The target is an OmpH family outer membrane protein from Veillonellaceae: MKMNKAIAAIAAGMIGFGAMFSASAAGIGFVNSNALLQAHPKMQKAQLDMKNAAQKAQENFNSRSAGKTDQEKQQIATEIQRDLDQKERSTMQPILSDIMKAIQSVRQEKGLDVILEQGAVVDGGTDVTSAVAAKLAK

The starting design is a 93-residue minibinder: SKEELKEQIEELKKNPGESPFLLAFNIVPIATSIFSLQDEDVKKELKKEIKDAFHSFPPLLRESILNFTKELARDFLGLPEEVIEEIVRILTS

Here is the predicted structure of the unmutated complex.
């Protein structure tokens, strides 16, 4: 399942930033997405794995690029970046999928039309961060 | 507030070994909050600070951070392309 499908339940993007800041609609919820990420039981391991992978990517670049031309260094960098990106996507996709499912579940349970990221909300709406986090704790 | 956003930007810089994905995940909400500020002088100052924080990361990781920033803004937060382009412009200017 692609991330795009899960994000459709969060919100349309802001047009000119002003459209969402006047929200007084009863059907809008919001979450602190960073708090949800940290609430996921597998996030501490995932964070360590990604930190280690980023460190290894830098070490691999330093070793492989020693003595190379600028063009060769760029090709090595591109390859290492691609592999790191793939590793990070595969590590985070299950966690983001779980968060999106929890958000969708809470949206339905509370009868909300949309749930937004907290940073997109100036005033109003229902904070559902705790409700969503509770579903992630399993 | 200006003080909270400055603290968040400083926290970004304290994790130089952090993954590009997690750095991007923190950058997008900070940038979005900066855009919502009404004081143009404060907004300009914080745009410079987030740009400087981005350039403090290892060069190898910067393209990955930008790519994840665009992906998370678009696919996770649903931000319009205009806003995503502005975030990228601030970081790379």
């Amino acid at each position: 399942m692609k991330m795009n499908k899960a994000i459709a339940a969060i919100a349309a993007g802001m047009i000119g930033f002003g459209a969402m800041f006047s929200a007084s609609a009863a059907g809008i919820g919001f979450v602190n997405s960073n708090a949800l990420l940290q609430a996921h039981p597998k996030m501490q391991k995932a964070q360590l794995d990604m930190k280690n992978a980023a460190q290894k990517a830098q070490e691999n670049f330093n070793s492989r690029s020693a003595g190379k031309t600028d063009q060769e260094k760029q090709q090595i960098a591109t390859e290492i970046q691609r592999d790191l990106d793939q590793k990070e996507r595969s590590t985070m996709q299950p966690i983001l999928s779980d968060i999106m499912k929890a958000i969708q579940s809470v949206r339905q349970e509370k009868g909300l039309d949309v749930i937004l990221e907290q940073g997109a909300v100036v005033d109003g709406g229902t904070d559902v961060t705790s409700a969503v986090a509770a579903k992630l704790a399993k | 507030s200006k003080e909270e956003l400055k603290e968040q930007i400083e926290e970004l810089k304290k994790n130089p070994g952090e993954s590009p994905f997690l750095l991007a995940f923190n950058i997008v909400p900070i940038a979005t909050s900066i855009f919502s500020l009404q004081d143009e002088d404060v907004k300009k100052e914080l745009k410079k600070e987030i740009k400087d924080a981005f350039h403090s990361f290892p060069p190898l990781l910067r393209e990955s951070i930008l790519n994840f920033t665009k992906e998370l803004a678009r696919d996770f937060l649903g931000l319009p392309e205009e806003v995503i382009e502005e975030i990228v412009r601030i970081l790379t200017s």

The site is mostly helical. It offers nonpolar side chains, including the target's Leu37, Met43, Met50, Met92, Leu96 and Met100, alongside a polar stretch formed by Gln81, Asp85, Glu88 and Arg89. The binder meets it mainly with its second and fourth helices.

All structures and outcomes here are computed predictions, and none has been verified by measurement. Each design is made from the best one so far, called the working design, and compared with it.

## Serine at 20

What happens with P20S, which replaces a helix 2 proline resting against the target's Leu84? Predicted binding is about the same, and the change is not kept. The binder shifts, and its Ser20 hydrogen bonds to the target's Asp85 and Glu88. Losses elsewhere may offset this gain, as binder Leu60 leaves target Gln58 and Phe61.

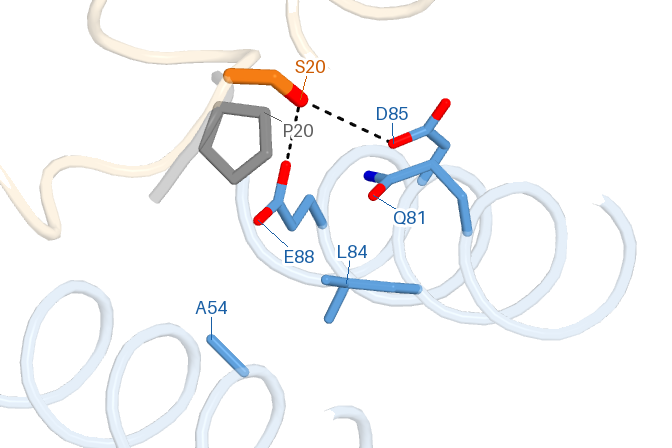
P20S near target Leu84, Asp85 and Glu88, with the old side chain gray, the new one orange and target residues blue. The close-ups each come from a single predicted structure, whose polar contacts are dashed; the description keeps to bonds found in a majority of the models.

## Acids at 22 and 71

Binder Leu22 lies against target Met43, Gln47 and Met50, while binder Glu71 forms a salt bridge with target Arg89. How does L22E/E71D fare? It is predicted to weaken binding. The shorter Asp71 keeps the bridge, and Glu22 hydrogen bonds to Gln47 but loses both methionines. That lost nonpolar contact is a plausible cause, though neither change is tested alone.

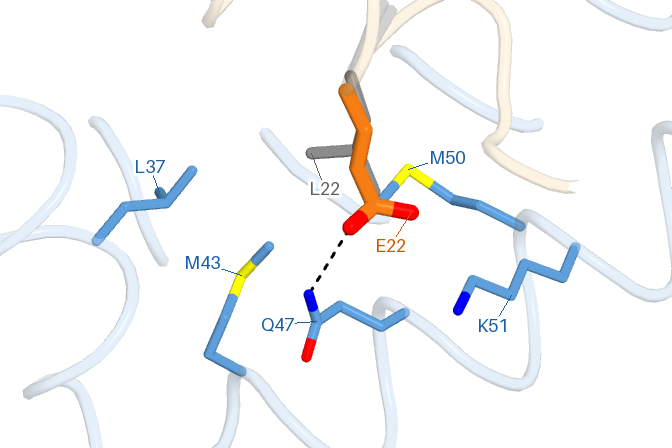
L22E beside target Met43, Gln47 and Met50.

## Positions 60, 75 and 80

What about L60S/D75W/P80Q? Binder Leu60 sits among target Gln58, Phe61, Ala77 and Gln81. The binder's Asp75 meets target Met3 and Asn4, and its Pro80 grazes target Gly13 and Ile15. Predicted binding is much weaker, and the binder cannot be placed reliably. Serine may be too small to replace leucine, or tryptophan too bulky for its spot, but the effects cannot be separated.

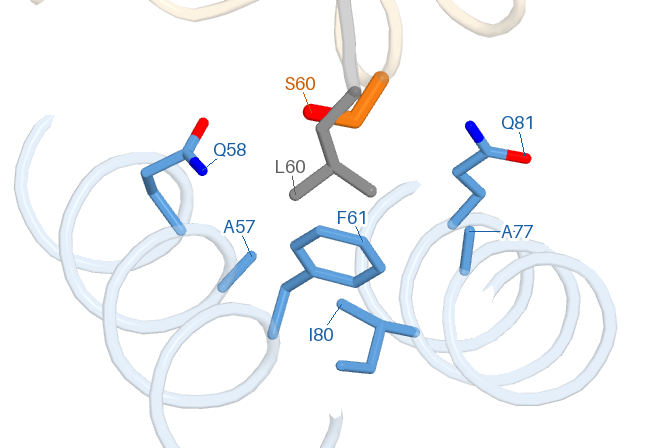
L60S laid onto the working design's pose, near target Gln58, Phe61, Ala77 and Gln81.

## Positions 68 and 74

On helix 4, binder Phe68 lies across target Asp85, Glu88 and Arg89, and binder Arg74 just reaches target Ile7. What does F68H/R74V do? It is expected to reduce affinity sharply. His68 keeps the same neighbors and hydrogen bonds to Glu88, Val74 makes no lasting contact, and binder Leu60 loses its backbone hydrogen bond to target Gln81. Phenylalanine may cover the carbon portions of those charged side chains better, although R74V could also contribute.

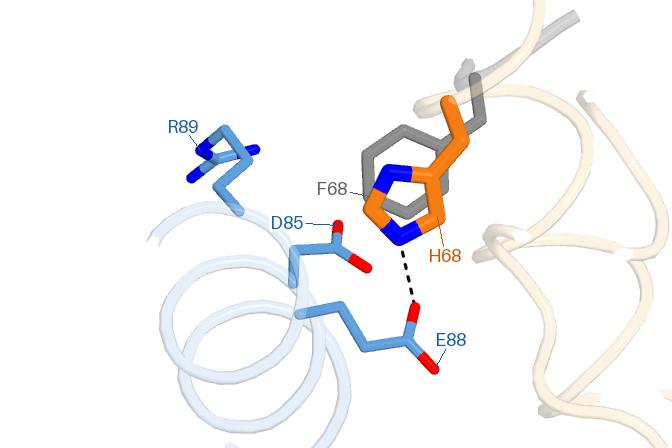
F68H against target Asp85, Glu88 and Arg89.

## A tyrosine and two histidines

Binder Phe21 nestles among target Met50, Glu88, Met92 and Leu96. What if it changes in P20Y/F21H/L60H, along with the proline on target Leu84 and the leucine by target Phe61? The design is far inferior by the score. No dependable complex emerges, possibly because polar histidines stand in poorly for two well-packed nonpolar residues.

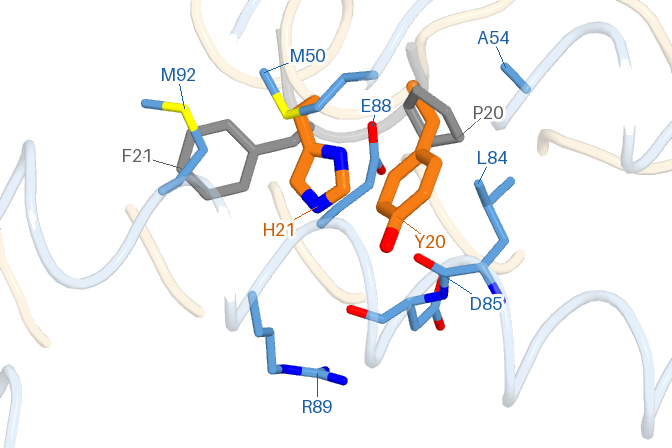
F21H and P20Y overlaid on the working design's pose, near target Met50, Leu84, Glu88 and Met92.

## Along helix 4

How does L60Y/F68I/D75L turn out, altering residues that touch the target's Phe61, Arg89 and Met3, respectively? It is predicted to diminish binding greatly, leaving the bound arrangement uncertain. All three new side chains have plenty of nonpolar surface, which suggests that shape matters as well as greasiness.

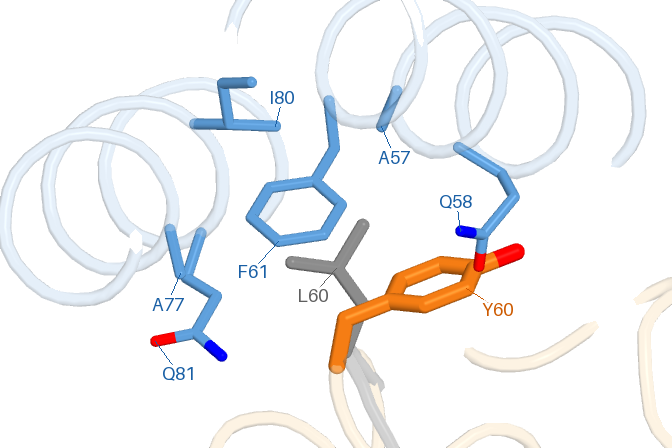
L60Y placed on the working design's pose, among target Gln58, Phe61, Ala77 and Gln81.

## Positions 20, 35 and 60

Binder Pro20 touches target Leu84, binder Phe35 has no regular partner, and binder Leu60 sits by target Phe61 and Ala77. What comes of P20V/F35I/L60K? Predicted binding is far weaker, with no trustworthy placement. Lysine's charge may be unwelcome in the leucine's niche, but any of the three changes could be responsible.

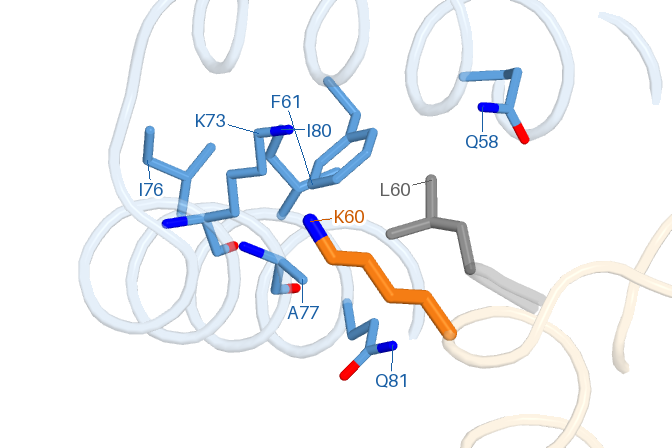
L60K laid onto the working design's pose, near target Phe61, Lys73, Ala77 and Ile80.

## Arginine at 64

Binder Ser64 hydrogen bonds to target Asp85. What does a positive charge, S64R, do here? It is expected to reduce affinity. Arg64 does form salt bridges with target Asp85 and Glu88, but the binder shifts: its Phe21 loses both packing and a backbone hydrogen bond with Glu88, and its Pro20 leaves target Leu84. The long side chain seems to disturb more than it adds.

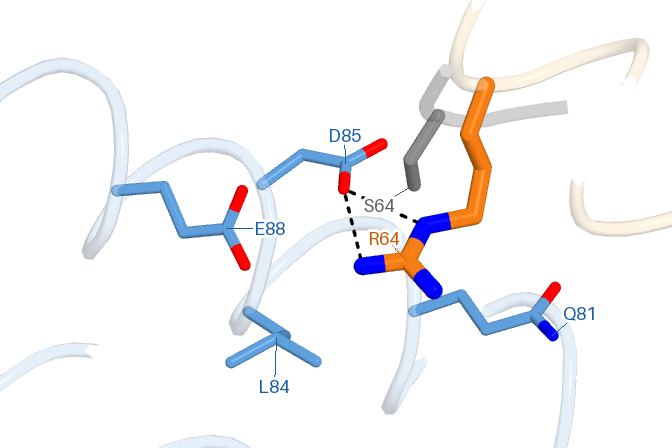
S64R beside target Gln81, Asp85 and Glu88.

## Positions 20 and 36

What happens with P20S/S36A, replacing the proline on target Leu84 and a serine with no consistent contact? Predicted binding is essentially unchanged, so the start remains the working design. Binder Ser20 hydrogen bonds to target Glu88, and binder Ala36 only brushes target Ile7 and Gly119. Binder Ser19 loses its own hydrogen bond to Glu88, so this may be an even exchange.

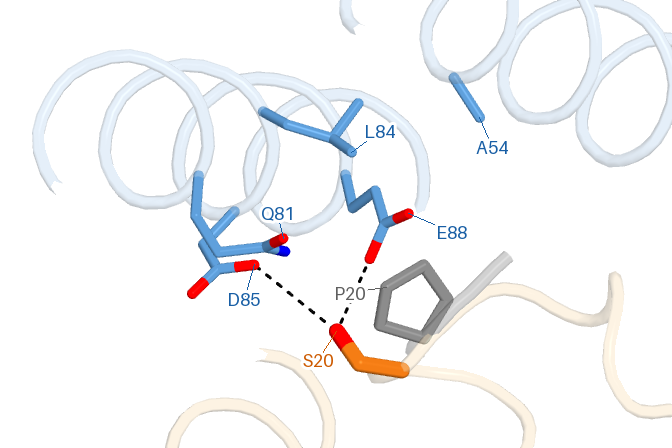
P20S near target Gln81, Leu84, Asp85 and Glu88.

## Positions 67, 71 and 76

The binder's Asn67 skims target Asp85, its Glu71 pairs with target Arg89, and its Phe76 contacts target Ile7, Leu96 and Met100. Where does N67Q/E71S/F76Y land? It is predicted to weaken binding severely, and yields no reliable structure of the pair. Serine cannot keep the salt bridge, and tyrosine brings a hydroxyl to a nonpolar patch. Either could be costly.

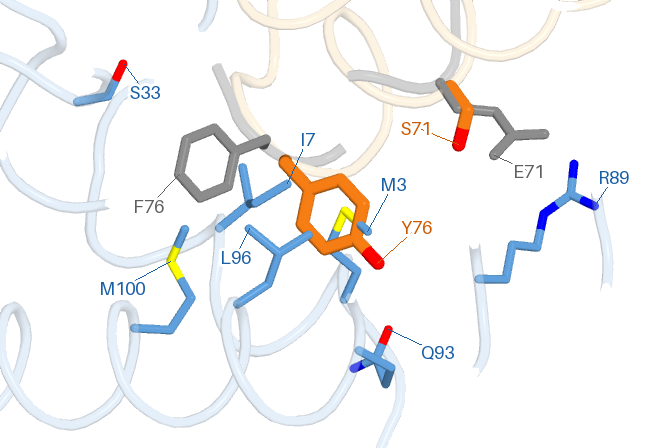
F76Y and E71S overlaid on the working design's pose, near target Ile7, Arg89, Leu96 and Met100.

## Proline, glycine and aspartate

What follows from F21P/F68G/G78D? The two binder rings lie on target Met92 and Arg89, respectively, and share target Glu88, while the loop glycine lightly touches target Ile7, Ala11 and Met14. The design is far inferior by the score, with no convincing bound position. Besides removing both rings, the changes put proline and glycine into helices, which may unsettle the binder itself.

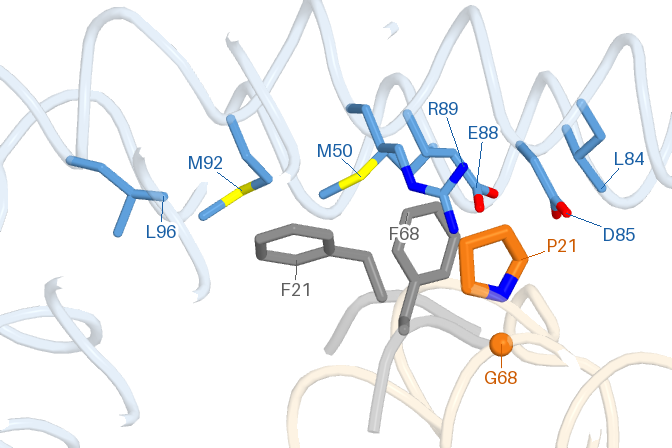
F21P and F68G with target Met50, Glu88, Arg89 and Met92.

## Tyrosine at 25

Binder Phe25 rests on target Ser33, Asn34 and Leu37. Does the extra hydroxyl of F25Y matter? Expected affinity stays about level, and the change is not adopted. Tyr25 hydrogen bonds to the backbone of target Ser33 and reaches target Leu96, but stops packing against Asn34. The site appears to accommodate the hydroxyl without rewarding it.

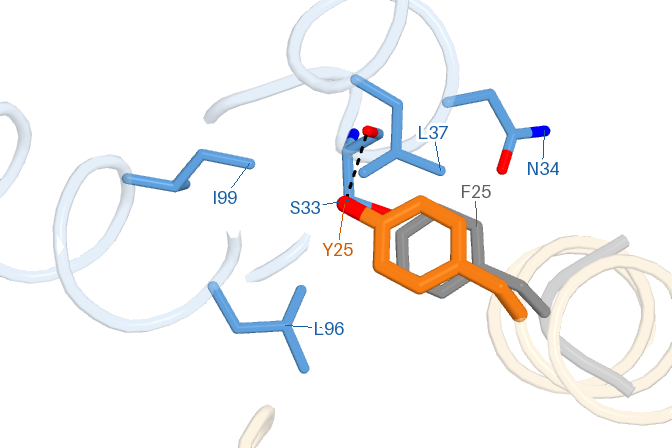
F25Y among target Ser33, Asn34, Leu37 and Leu96.

## Positions 20, 32 and 79

Binder Pro20 meets target Leu84, binder Thr32 meets target Gly119, and the binder's loop residue Leu79 has no stable target contact. How does P20Y/T32F/L79N compare? It is expected to reduce affinity greatly, and the binder's placement becomes unclear. The new rings may crowd the interface, or losing the leucine may disturb the binder's fold.

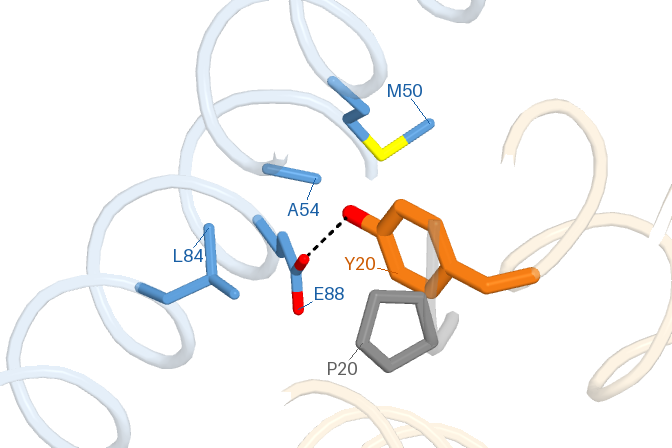
P20Y near target Met50, Ala54, Leu84 and Glu88.

## Positions 20 and 32

What if the same residues on target Leu84 and Gly119 change as P20S/T32I? This is predicted to strengthen binding, and it becomes the working design. In a shifted pose, binder Ser20 hydrogen bonds to target Asp85 and Glu88, while binder Ile32 covers target Ala120 as well as Gly119. Since P20S alone is neutral, isoleucine's added nonpolar contact probably makes the difference, perhaps in concert with the serine.

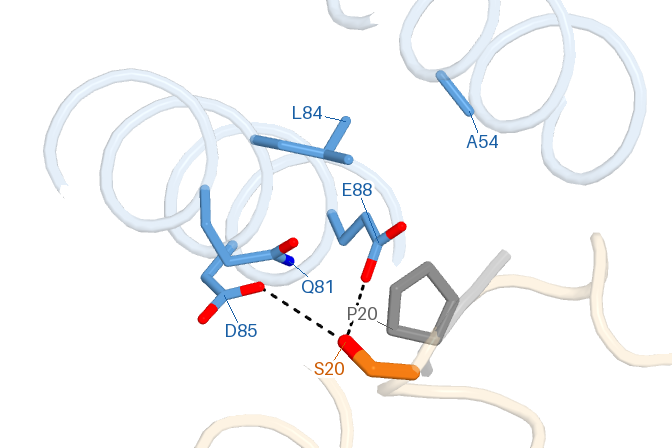
P20S facing target Leu84, Asp85 and Glu88.

## Positions 47 and 76

Binder Phe76 now sits against target Leu96, Ile99 and Met100, whereas Lys47, on binder helix 3, has no persistent target contact. What does K47R/F76V bring? Predicted binding is much weaker. Arg47 likewise finds no partner, and Val76 scarcely reaches Leu96. Valine is probably too short for this nonpolar patch, though the pair of changes does not isolate it.

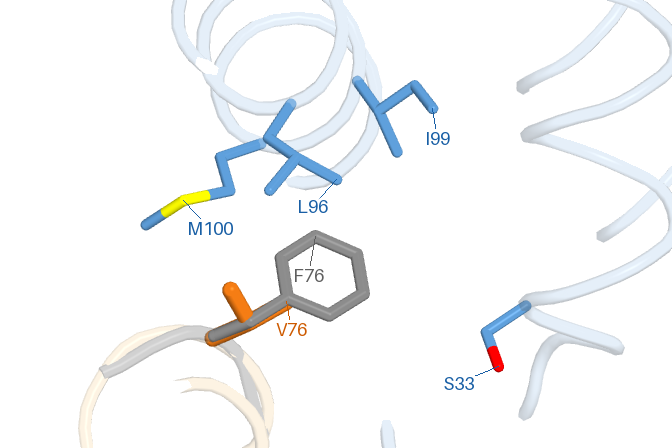
F76V opposite target Leu96, Ile99 and Met100.

## Histidine at 25

In the working design, Phe25 touches target Ser33, Asn34, Leu37 and Leu96. How does F25H do? It is predicted to diminish binding. His25 gains a hydrogen bond to Asn34 but loses Leu96. Tyrosine, tolerated earlier, does reach that leucine, so a large ring seems to count for more here than a hydrogen bond.

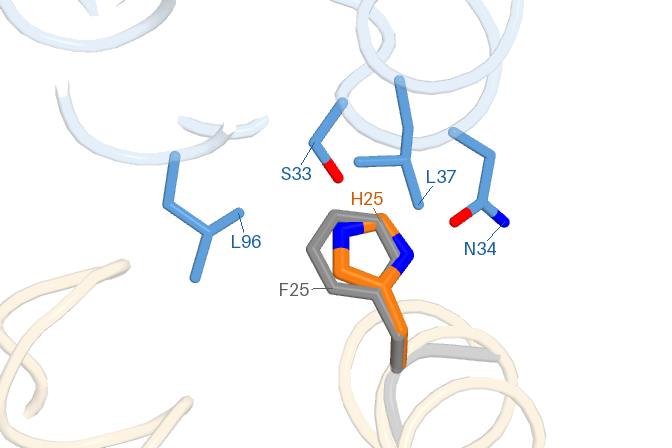
F25H among target Ser33, Asn34, Leu37 and Leu96.

## Lysine at 61

What is the effect of L61K, at a helix 4 leucine that makes no sustained contact with the target? The design is superior by the score, and the change is carried forward. Lys61 has no steady partner either, although binder Ser19 trades packing against target Glu88 for a hydrogen bond. The contacts do not clearly explain the gain.

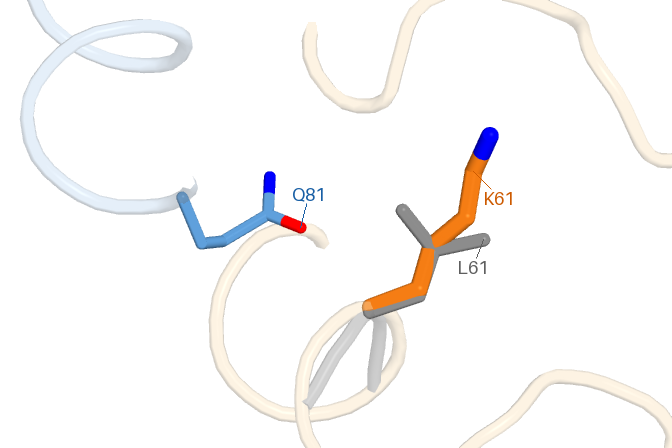
L61K with target Gln81.

## Two alanines and a phenylalanine

Binder Ser19 touches target Met50 and hydrogen bonds to target Glu88, while the binder's Ser33 and Leu77 only graze target Gly119 and Glu117, respectively. What does S19A/S33A/L77F do? It is predicted to boost binding, and all three changes are kept.

Ala19 lies against Met50 and Glu88, Ala33 still just brushes Gly119, and Phe77 settles on target Ser33 and Glu117. The pose shifts, bringing binder Ile32 onto Glu117 and binder Phe35 onto target Met14. Broader packing is a likely reason, but no single change can take the credit.

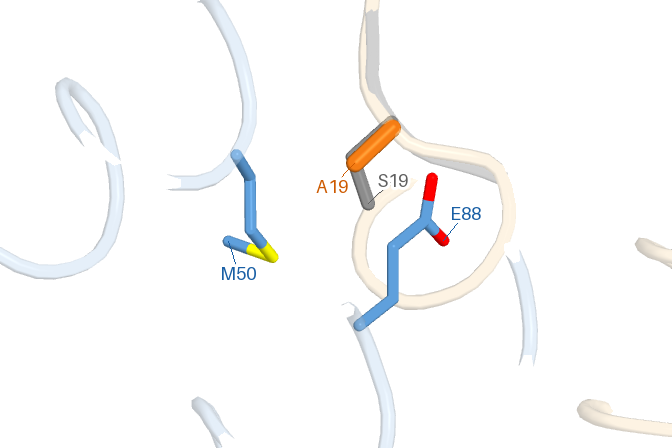
S19A beside target Met50 and Glu88.

## What the target wants

The best design overall carries S19A/P20S/T32I/S33A/L61K/L77F, and its predicted binding is far stronger than that of the start. Its sequence is: SKEELKEQIEELKKNPGEASFLLAFNIVPIAIAIFSLQDEDVKKELKKEIKDAFHSFPPLKRESILNFTKELARDFFGLPEEVIEEIVRILTS

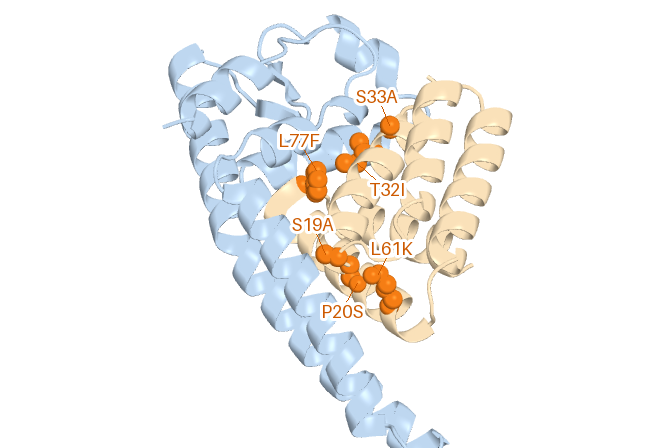
The whole final complex, with the target pale blue, the binder pale orange and side chains that differ from the start as orange spheres.

The predictions favor a core of large nonpolar side chains. On binder helix 2, Phe21, Leu22 and Phe25 together cover target Leu37, Met43, Met50, Met92 and Leu96, with tyrosine tolerated at 25. On helix 4, Phe76 reaches target Leu96, Ile99 and Met100, Phe68 lies across target Asp85 and Arg89, and Leu60 meets target Ala77 and Thr78. Except at 25, the evidence for these positions comes from combined changes.

Toward the target's polar stretch, the favored binder residues are a small hydrogen-bonding serine at 64, serine or proline at 20, and an acid at 71 to pair with target Arg89. Near target Glu117 to Ala120, the preferred designs add nonpolar surface through Ile32 and Phe77. Lysine is favored at binder position 61, for reasons that remain unclear.

The predictions argue against shrinking the core rings, swapping core residues for histidine or charged side chains, and placing arginine at 64. On this target, a new hydrogen bond or salt bridge is not expected to help when it comes at the cost of existing packing.